# Mutating a nanobody against an Aeromonas helix-turn-helix protein

The surface this nanobody covered on its target, a helix-turn-helix domain-containing protein from Aeromonas, combined a polar helix near the N-terminus with a pair of strands and the loop joining them. Acidic and basic side chains lay close together across the site.

Target sequence: MINAFEIDNNQAENIINIEEGYLTDVKAKEIKPAKLSETVSAFANSGGGDIYLGIEEDSRTGLRRWNGYADQEAANDVIHVLFNAHPFGNHLTFEFLSCENETGYVLHIIVKKLSTLLNLQKEKYL

Starting nanobody: QVQLVESGGGLVQPGRSLRLSCAASGYTYTNYNAAWYRQAPGKQRELVASISGRGKIYYADSVKGRFTISRDNGKNTVYLQMNSLKPEDTAVYYCNVNYKEYWGQGTQVTVSS

A model of the two together, with the target as the first chain:
Amino acid sequence: MINAFEIDNNQAENIINIEEGYLTDVKAKEIKPAKLSETVSAFANSGGGDIYLGIEEDSRTGLRRWNGYADQEAANDVIHVLFNAHPFGNHLTFEFLSCENETGYVLHIIVKKLSTLLNLQKEKYL
Amino acid sequence: QVQLVESGGGLVQPGRSLRLSCAASGYTYTNYNAAWYRQAPGKQRELVASISGRGKIYYADSVKGRFTISRDNGKNTVYLQMNSLKPEDTAVYYCNVNYKEYWGQGTQVTVSS
């Protein structure tokens, strides 16, 4: 069961404009699962981190928009791919975030760091 | 709840300047996107200038070098300094924050001899 939380506008604004870096990333919901898995693996093999899926960025202006999944089921494919990804799948926690004035659910992926360094290249040979 | 109030428009001669303000009320944003759009009669609303929550600034080609966007995060206020105004700048100007559907009445800017 994946918990869903309603957050206030200030919390949503902080997520929309979060500083991306070593332990934090934002991604559009249309990201291909393979590309997302690379980010998750990198975070898991370092200090862990937070990924927010459903934040769009216009590359020309840098403006960001909350554009989440229409319902929680719309994220099932990406969750399934990540949850079953060896070895980091057991190190992921998923949360849905909603906000009254924002469209759809942002998927918050909480990546716990691994005790040993692993990456998605093992997935190709397993 | 959230209200946006644009001000500072008016009738001015070509080559003159205006400073538009947009005040947000209802709650405080700290790292918000802000943008100015304009709509001339019979035309679609167009993006004029923006400043992202992370500080990236964009200007439409038609206003580059003449207009300056800025914001005061402490006052939830965004500004558009419009210099060297031309008749083609005549429009209703709207501000927007965080791509919200909050649109006020706008402020009319008319540049005419």
């Amino acid at each position: 069961m994946i918990n869903a939380f309603e957050i206030d506008n200030n919390q949503a604004e902080n997520i929309i404009n979060i500083e991306e870096g070593y332990l934090t990333d934002v991604k559009a919901k249309e990201i291909k699962p393979a590309k997302l898995s690379e980010t998750v693996s990198a975070f898991a093999n370092s200090g862990g981190g937070d990924i927010y899926l459903g934040i769009e960025e216009d590359s020309r202006t840098g403006l960001r928009r909350w554009n989440g999944y229409a319902d929680q089921e719309a994220a099932n494919d990406v969750i399934h791919v990540l949850f079953n990804a060896h070895p980091f799948g057991n190190h992921l926690t998923f949360e849905f975030l909603s906000c009254e004035n924002e469209t759809g659910y942002v998927l918050h992926i909480i990546v716990k760091k691994l005790s040993t360094l692993l990456n998605l290249q093992k997935e190709k040979y397993l | 709840q959230v209200q946006l109030v644009e001000s500072g428009g008016g009738l001015v001669q070509p080559g003159r300047s205006l400073r538009l303000s947009c005040a947000a009320s209802g709650y405080t944003y700290t790292n918000y996107n802000a943008a100015w759009y304009r709509q001339a009669p019979g035309k679609q609303r167009e993006l004029v200038a923006s400043i992202s929550g992370r500080g990236k600034i964009y200007y439409a080609d038609s206003v580059k070098g003449r207009f300056t966007i800025s914001r005061d995060n402490g006052k939830n206020t965004v500004y558009l300094q419009m210099n060297s105004l031309k008749p083609e700048d005549t429009a209703v100007y709207y501000c927007n924050v965080n791509y919200k559907e909050y649109w006020g009445q706008g402020t009319q800017v008319t540049v005419s001899s």

All structures and binding effects below were computed, and none was checked by experiment. Each step mutated the parent sequence, meaning the best design up to that point.

At the start, the binder's CDR1 lay along the target helix at Asn9, Glu13 and Asn17. CDR2 covered the target from Ser59 to Arg64, while CDR3 reached target Leu63, Arg65 and Glu102.

## Step 1: Y32N+G53Y+Y99A

Y32N+G53Y+Y99A was predicted to leave the binder holding the target less tightly, so the parent sequence stayed. Binder Tyr99 had rested against target Leu63, Arg64 and Arg65, whereas alanine reached only Arg65. The new Asn32 and Tyr53 hydrogen-bonded to target Asn17 and Arg64, respectively. Losing the ring at 99 may have outweighed those bonds, but the three mutations were not separated.

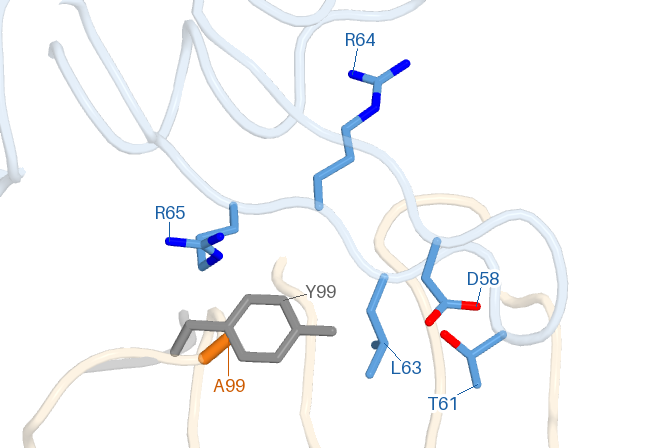
Y99A beside target Leu63, Arg64 and Arg65, with the old side chain gray, the new one orange and target residues blue. These views use one predicted model apiece and draw its polar contacts as dashes; a bond that most other predictions lack is treated as absent in the text.

## Step 2: Y29Q

Y29Q was a computed regression from the parent sequence and was dropped. Binder Tyr29 had leaned on target Glu13, while glutamine hydrogen-bonded to Asn14 instead. Binder Tyr27 also lost touch with target Asn9, suggesting that the ring at 29 helped seat CDR1 on the helix.

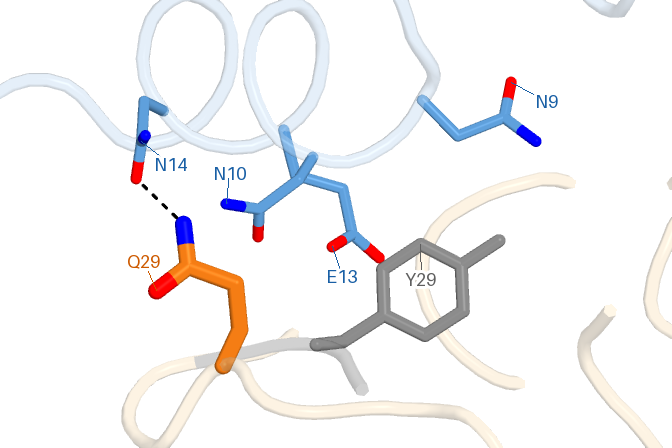
Y29Q with target Asn9, Asn10, Glu13 and Asn14.

## Step 3: S52G

When S52G was modeled, the complex was destabilized, and the mutation was discarded. Binder Ser52 had sat against target Leu63. The glycine variant could not be placed reliably, so lost packing or a floppier CDR2 remained only guesses.

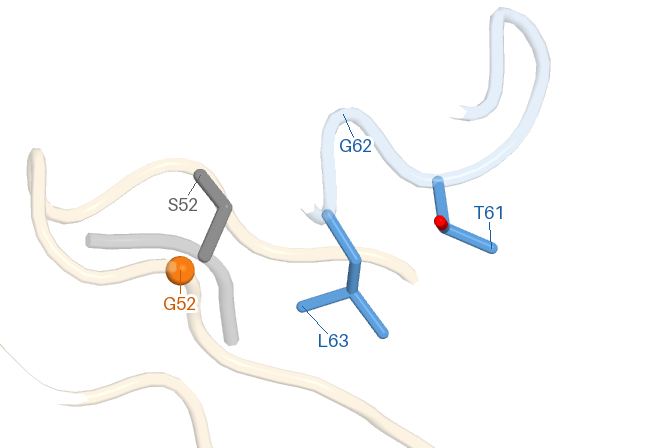
S52G near target Thr61, Gly62 and Leu63.

## Step 4: I51Y+S52A+Y99W

I51Y+S52A+Y99W was expected to tighten binding, and this variant became the parent sequence. Binder Trp99 kept tyrosine's contacts with target Leu63, Arg64 and Arg65, extended to Glu56, Glu57 and Asp58, and made a backbone hydrogen bond to Arg65. The larger indole apparently suited a surface spanning both strands.

Binder Ala52 settled against target Gly62 as well as Leu63, while Tyr51, like the isoleucine before it, only grazed Leu63. Binder Asn33 also gained a hydrogen bond to target Asn17. This step alone could not divide the credit.

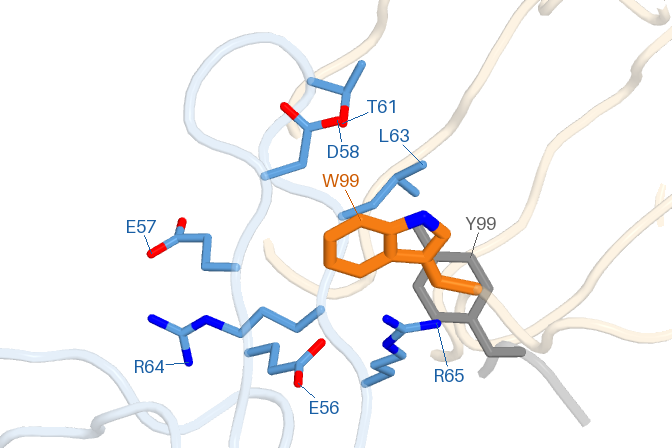
Y99W with target Glu56, Glu57, Asp58, Leu63, Arg64 and Arg65.

## Step 5: N98Q

N98Q was a predicted improvement on the parent sequence and was carried forward. Both amides made only glancing contact with target Arg64 and Arg65, and glutamine also brushed Ile16. Elsewhere, binder Arg54 gained a salt bridge to target Glu57. The benefit may have been indirect, since Gln98's own contacts explained little.

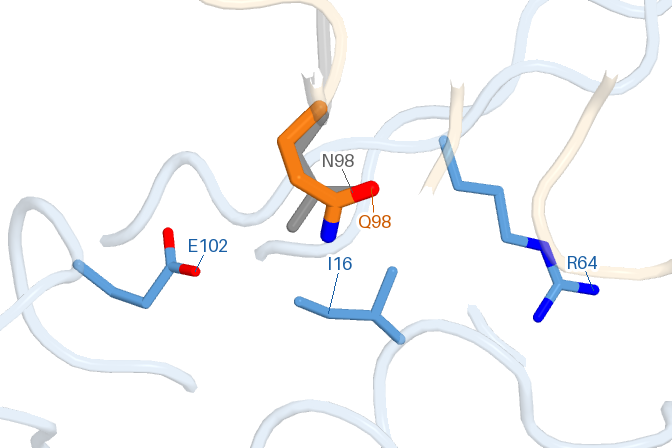
N98Q near target Ile16, Arg64 and Glu102.

## Step 6: R54K

Modeling R54K left the complex about as stable as before, so the binder kept Arg54. Lysine reproduced arginine's contacts with target Asn17 and Arg64, its salt bridge to Glu57 and its closeness to the like charge of Arg64. The two long, basic side chains seemed interchangeable, although binder Ala52 lost its contact with target Leu63.

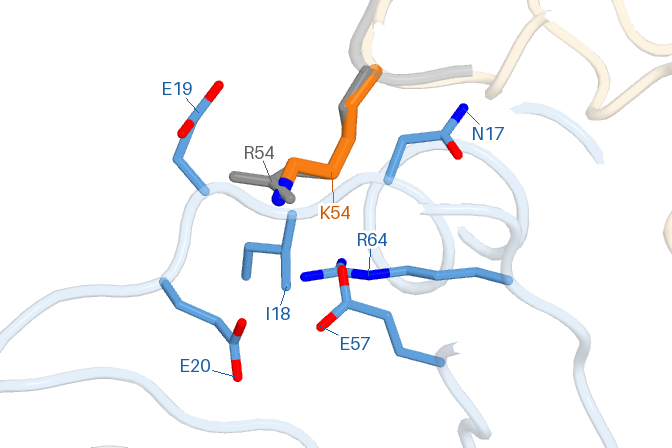
R54K among target Asn17, Glu19, Glu57 and Arg64.

## Step 7: S50T

S50T was predicted to loosen binding and was not kept. Binder Ser50 had touched target Leu63, and threonine reached Thr61 too. The contacts did not explain the loss, though the added methyl may have been awkward in a tight space.

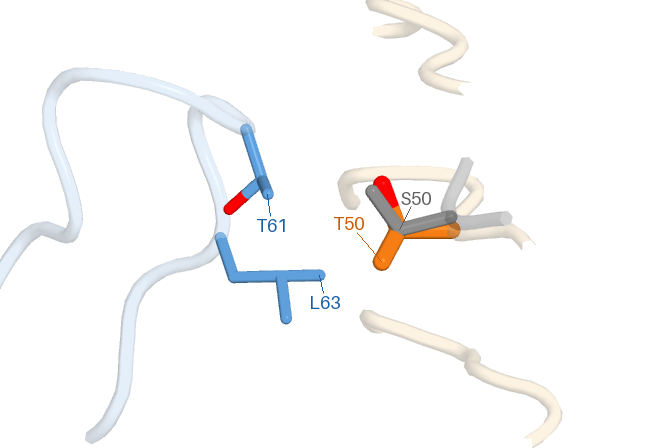
S50T beside target Thr61 and Leu63.

## Step 8: G53R

G53R was a large computed regression, leaving the parent sequence in place. Binder Gly53 had hardly met target Asn17. Arginine formed a salt bridge with target Glu19 but also pressed against the positive Arg64, and binder Tyr29, Thr30 and Asn31 all lost contacts with target Glu13. Bulk at 53, also present in step 1, plausibly disturbed the seating of CDR1, with charge repulsion adding to the cost here.

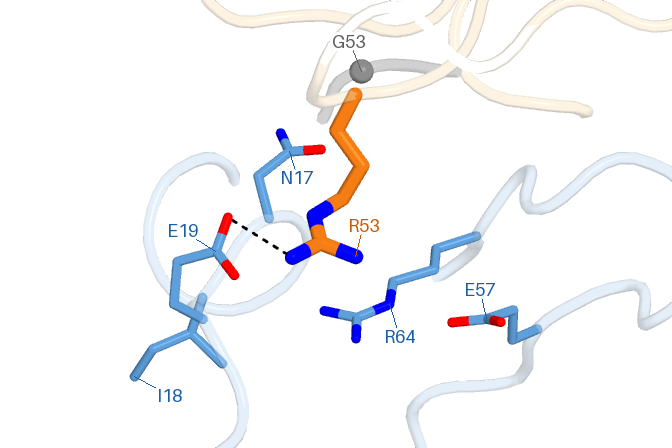
G53R with target Asn17, Glu19 and Arg64.

## Step 9: Y29S

With Y29S, the modeled complex was destabilized, so tyrosine stayed. In this parent sequence, binder Tyr29 lay against target Asn9 and Glu13 and hydrogen-bonded to Glu102. Serine touched and hydrogen-bonded to Glu13 but reached neither of the others. As in step 2, a new polar bond seemed a poor substitute for the broad ring.

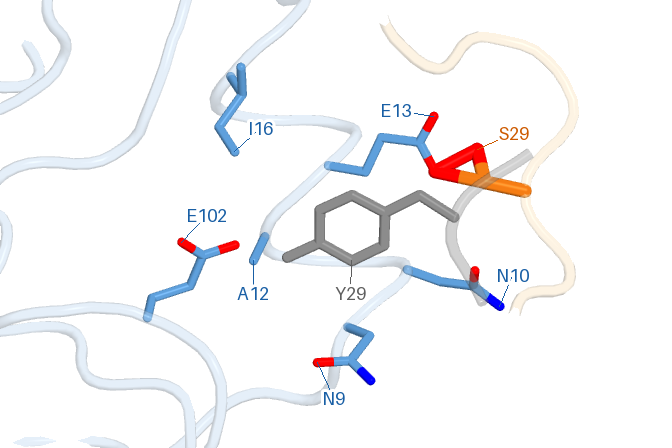
Y29S near target Asn9, Glu13 and Glu102.

## Step 10: S50K

S50K was expected to leave the binder far less tightly bound and was rejected. Binder Ser50 had fitted against target Leu63, but no dependable arrangement emerged for lysine. Together with S50T, this suggested little room for anything larger than serine.

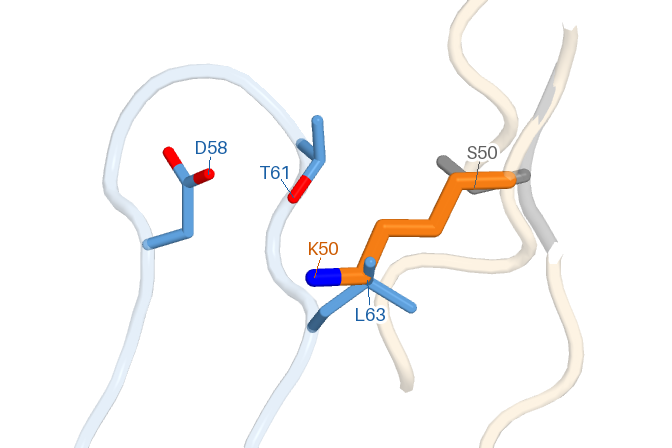
S50K, with the variant laid onto the earlier design's pose, beside target Asp58, Thr61 and Leu63.

## Step 11: Y58R

Y58R was a steep predicted regression and was also set aside. Binder Tyr58 had lain against target Arg60 and Thr61, and the variant's position was too uncertain to read new contacts. Replacing an aromatic face with a positive charge next to Arg60 could have traded packing for repulsion.

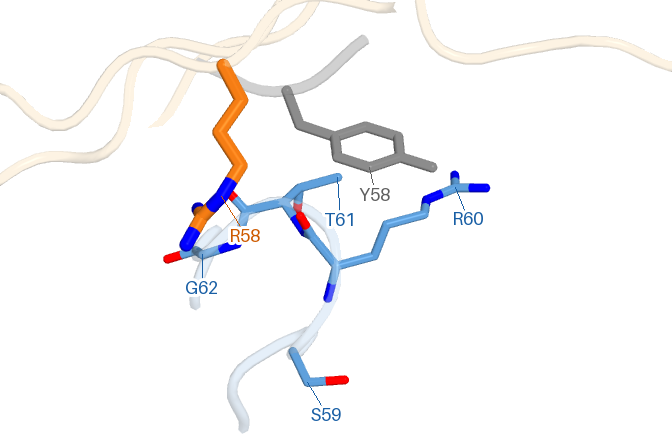
Y58R at the target loop from Ser59 to Gly62.

## Step 12: Y32P

When Y32P was modeled, the complex was stabilized, and proline joined the parent sequence. Neither residue at 32 did more than skim target Glu13. However, binder Tyr27 gained hydrogen bonds to target Glu13 and the Asn10 backbone, while binder Arg54 lost its salt bridge to target Glu57. Proline restricts the backbone, so it may have held CDR1 in a shape that suited the helix.

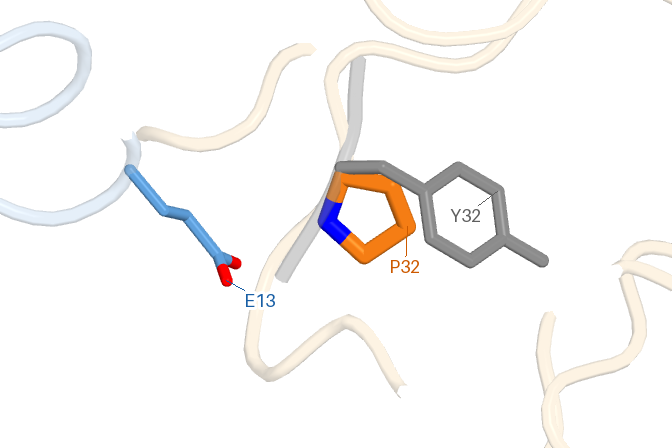
Y32P beside target Glu13.

## Step 13: Y29F+N31D+R54N

Y29F+N31D+R54N was predicted to weaken binding greatly, and none of the three was retained. Binder Phe29 scarcely reached target Glu13, where tyrosine had rested, and Asn54 lost arginine's hold on target Asn17 and Arg64. Binder Asp31 preserved the backbone hydrogen bonds to target Glu13 and Asn17 but brought a negative charge near that glutamate. Binder Tyr27 also lost its bond to target Asn10. Any of the mutations could have contributed.

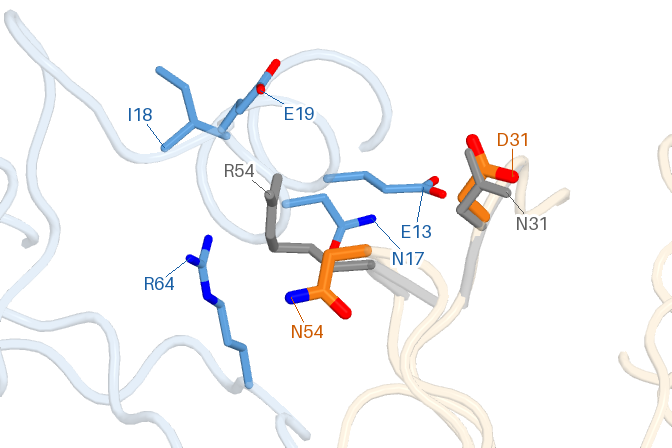
N31D+R54N with target Glu13, Asn17, Glu19 and Arg64.

## Step 14: W99Y

W99Y was a large computed regression from the parent sequence, which kept tryptophan. Tyrosine still met target Leu63, Arg64 and Arg65, but gave up Glu56, Glu57, Asp58 and the backbone bond to Arg65. Binder Tyr27 and Asn33 also lost hydrogen bonds to the helix. This reversal isolated one mutation from step 4 and supported the value of the indole's wider reach.

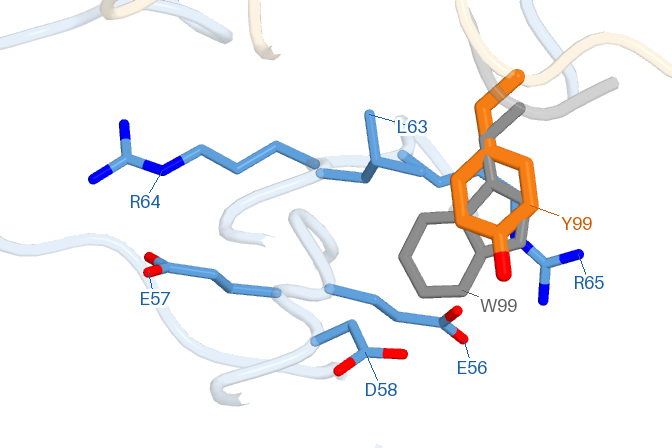
W99Y with target Glu56, Glu57, Asp58, Leu63, Arg64 and Arg65.

## Step 15: P32S

P32S strongly destabilized the modeled complex and was dropped. Proline had only brushed target Glu13, whereas binder Ser32 and Gln98 now both hydrogen-bonded to it. Meanwhile, binder Tyr27 lost its contact with target Asn9 and its bonds to Asn10 and Glu13. That fitted the idea that position 32 mattered more through loop shape than direct bonding.

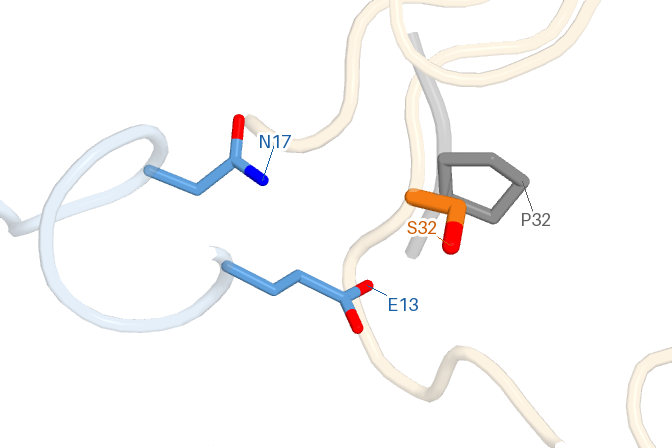
P32S near target Glu13 and Asn17.

## Step 16: A52S

A52S was expected to leave binding much weaker, so alanine stayed. Both side chains sat against target Gly62 and Leu63. With serine, binder Arg54 regained its salt bridge to target Glu57 and bonded to the Gly62 backbone, but binder Tyr27 and Asn33 lost hydrogen bonds to the helix. Alongside step 3, this suggested that a methyl suited the spot, with glycine offering too little and a hydroxyl being costly to bury.

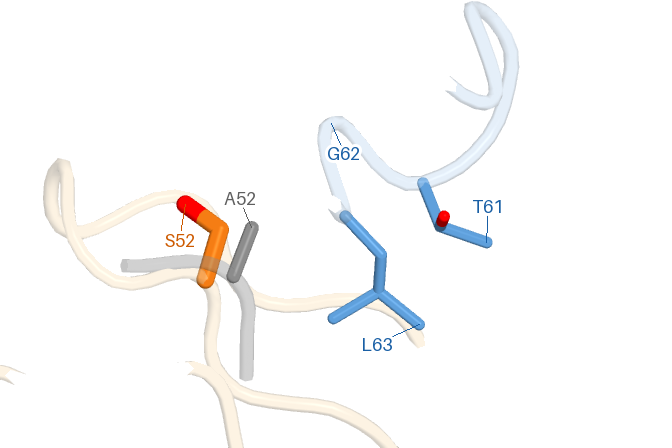
A52S beside target Thr61, Gly62 and Leu63.

## What the predictions favored

The best design came from step 12 and carried Y32P+I51Y+S52A+N98Q+Y99W. Its predicted binding was far better than that of the starting nanobody, and its interface was modeled with confidence.

Final sequence: QVQLVESGGGLVQPGRSLRLSCAASGYTYTNPNAAWYRQAPGKQRELVASYAGRGKIYYADSVKGRFTISRDNGKNTVYLQMNSLKPEDTAVYYCNVQWKEYWGQGTQVTVSS

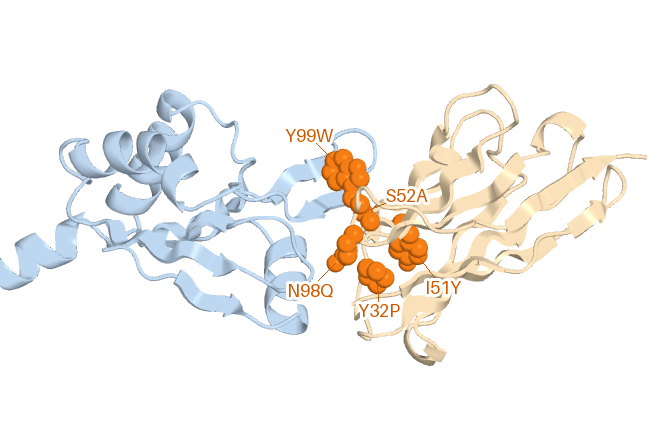
The whole final complex, with the target pale blue, the binder pale orange and side chains that differ from the start as orange spheres.

Over the target's strands and loop, the predictions favored a broad tryptophan at binder position 99, a small nonpolar alanine at 52 and a compact serine at 50, all gathered around target Leu63. Binder Tyr58 supplied an aromatic face for target Arg60 and Thr61, and either arginine or lysine served at binder position 54.

Along the helix, they favored tyrosine at binder position 29 and proline at 32, with Tyr27, Asn33 and the CDR1 backbone supplying hydrogen bonds. Binder Gln98 helped despite little direct contact, while Tyr51 was never tested alone. Binder Lys100 and Glu101 formed salt bridges with target Glu102 and Arg65, respectively, but were not varied.

The predictions disfavored added bulk at binder positions 50 and 53, glycine or serine at 52, a smaller ring at 99, and the nonaromatic replacements tried at 29 and 58. A new hydrogen bond or salt bridge repeatedly failed to pay off when CDR1 lost part of its hold on the helix.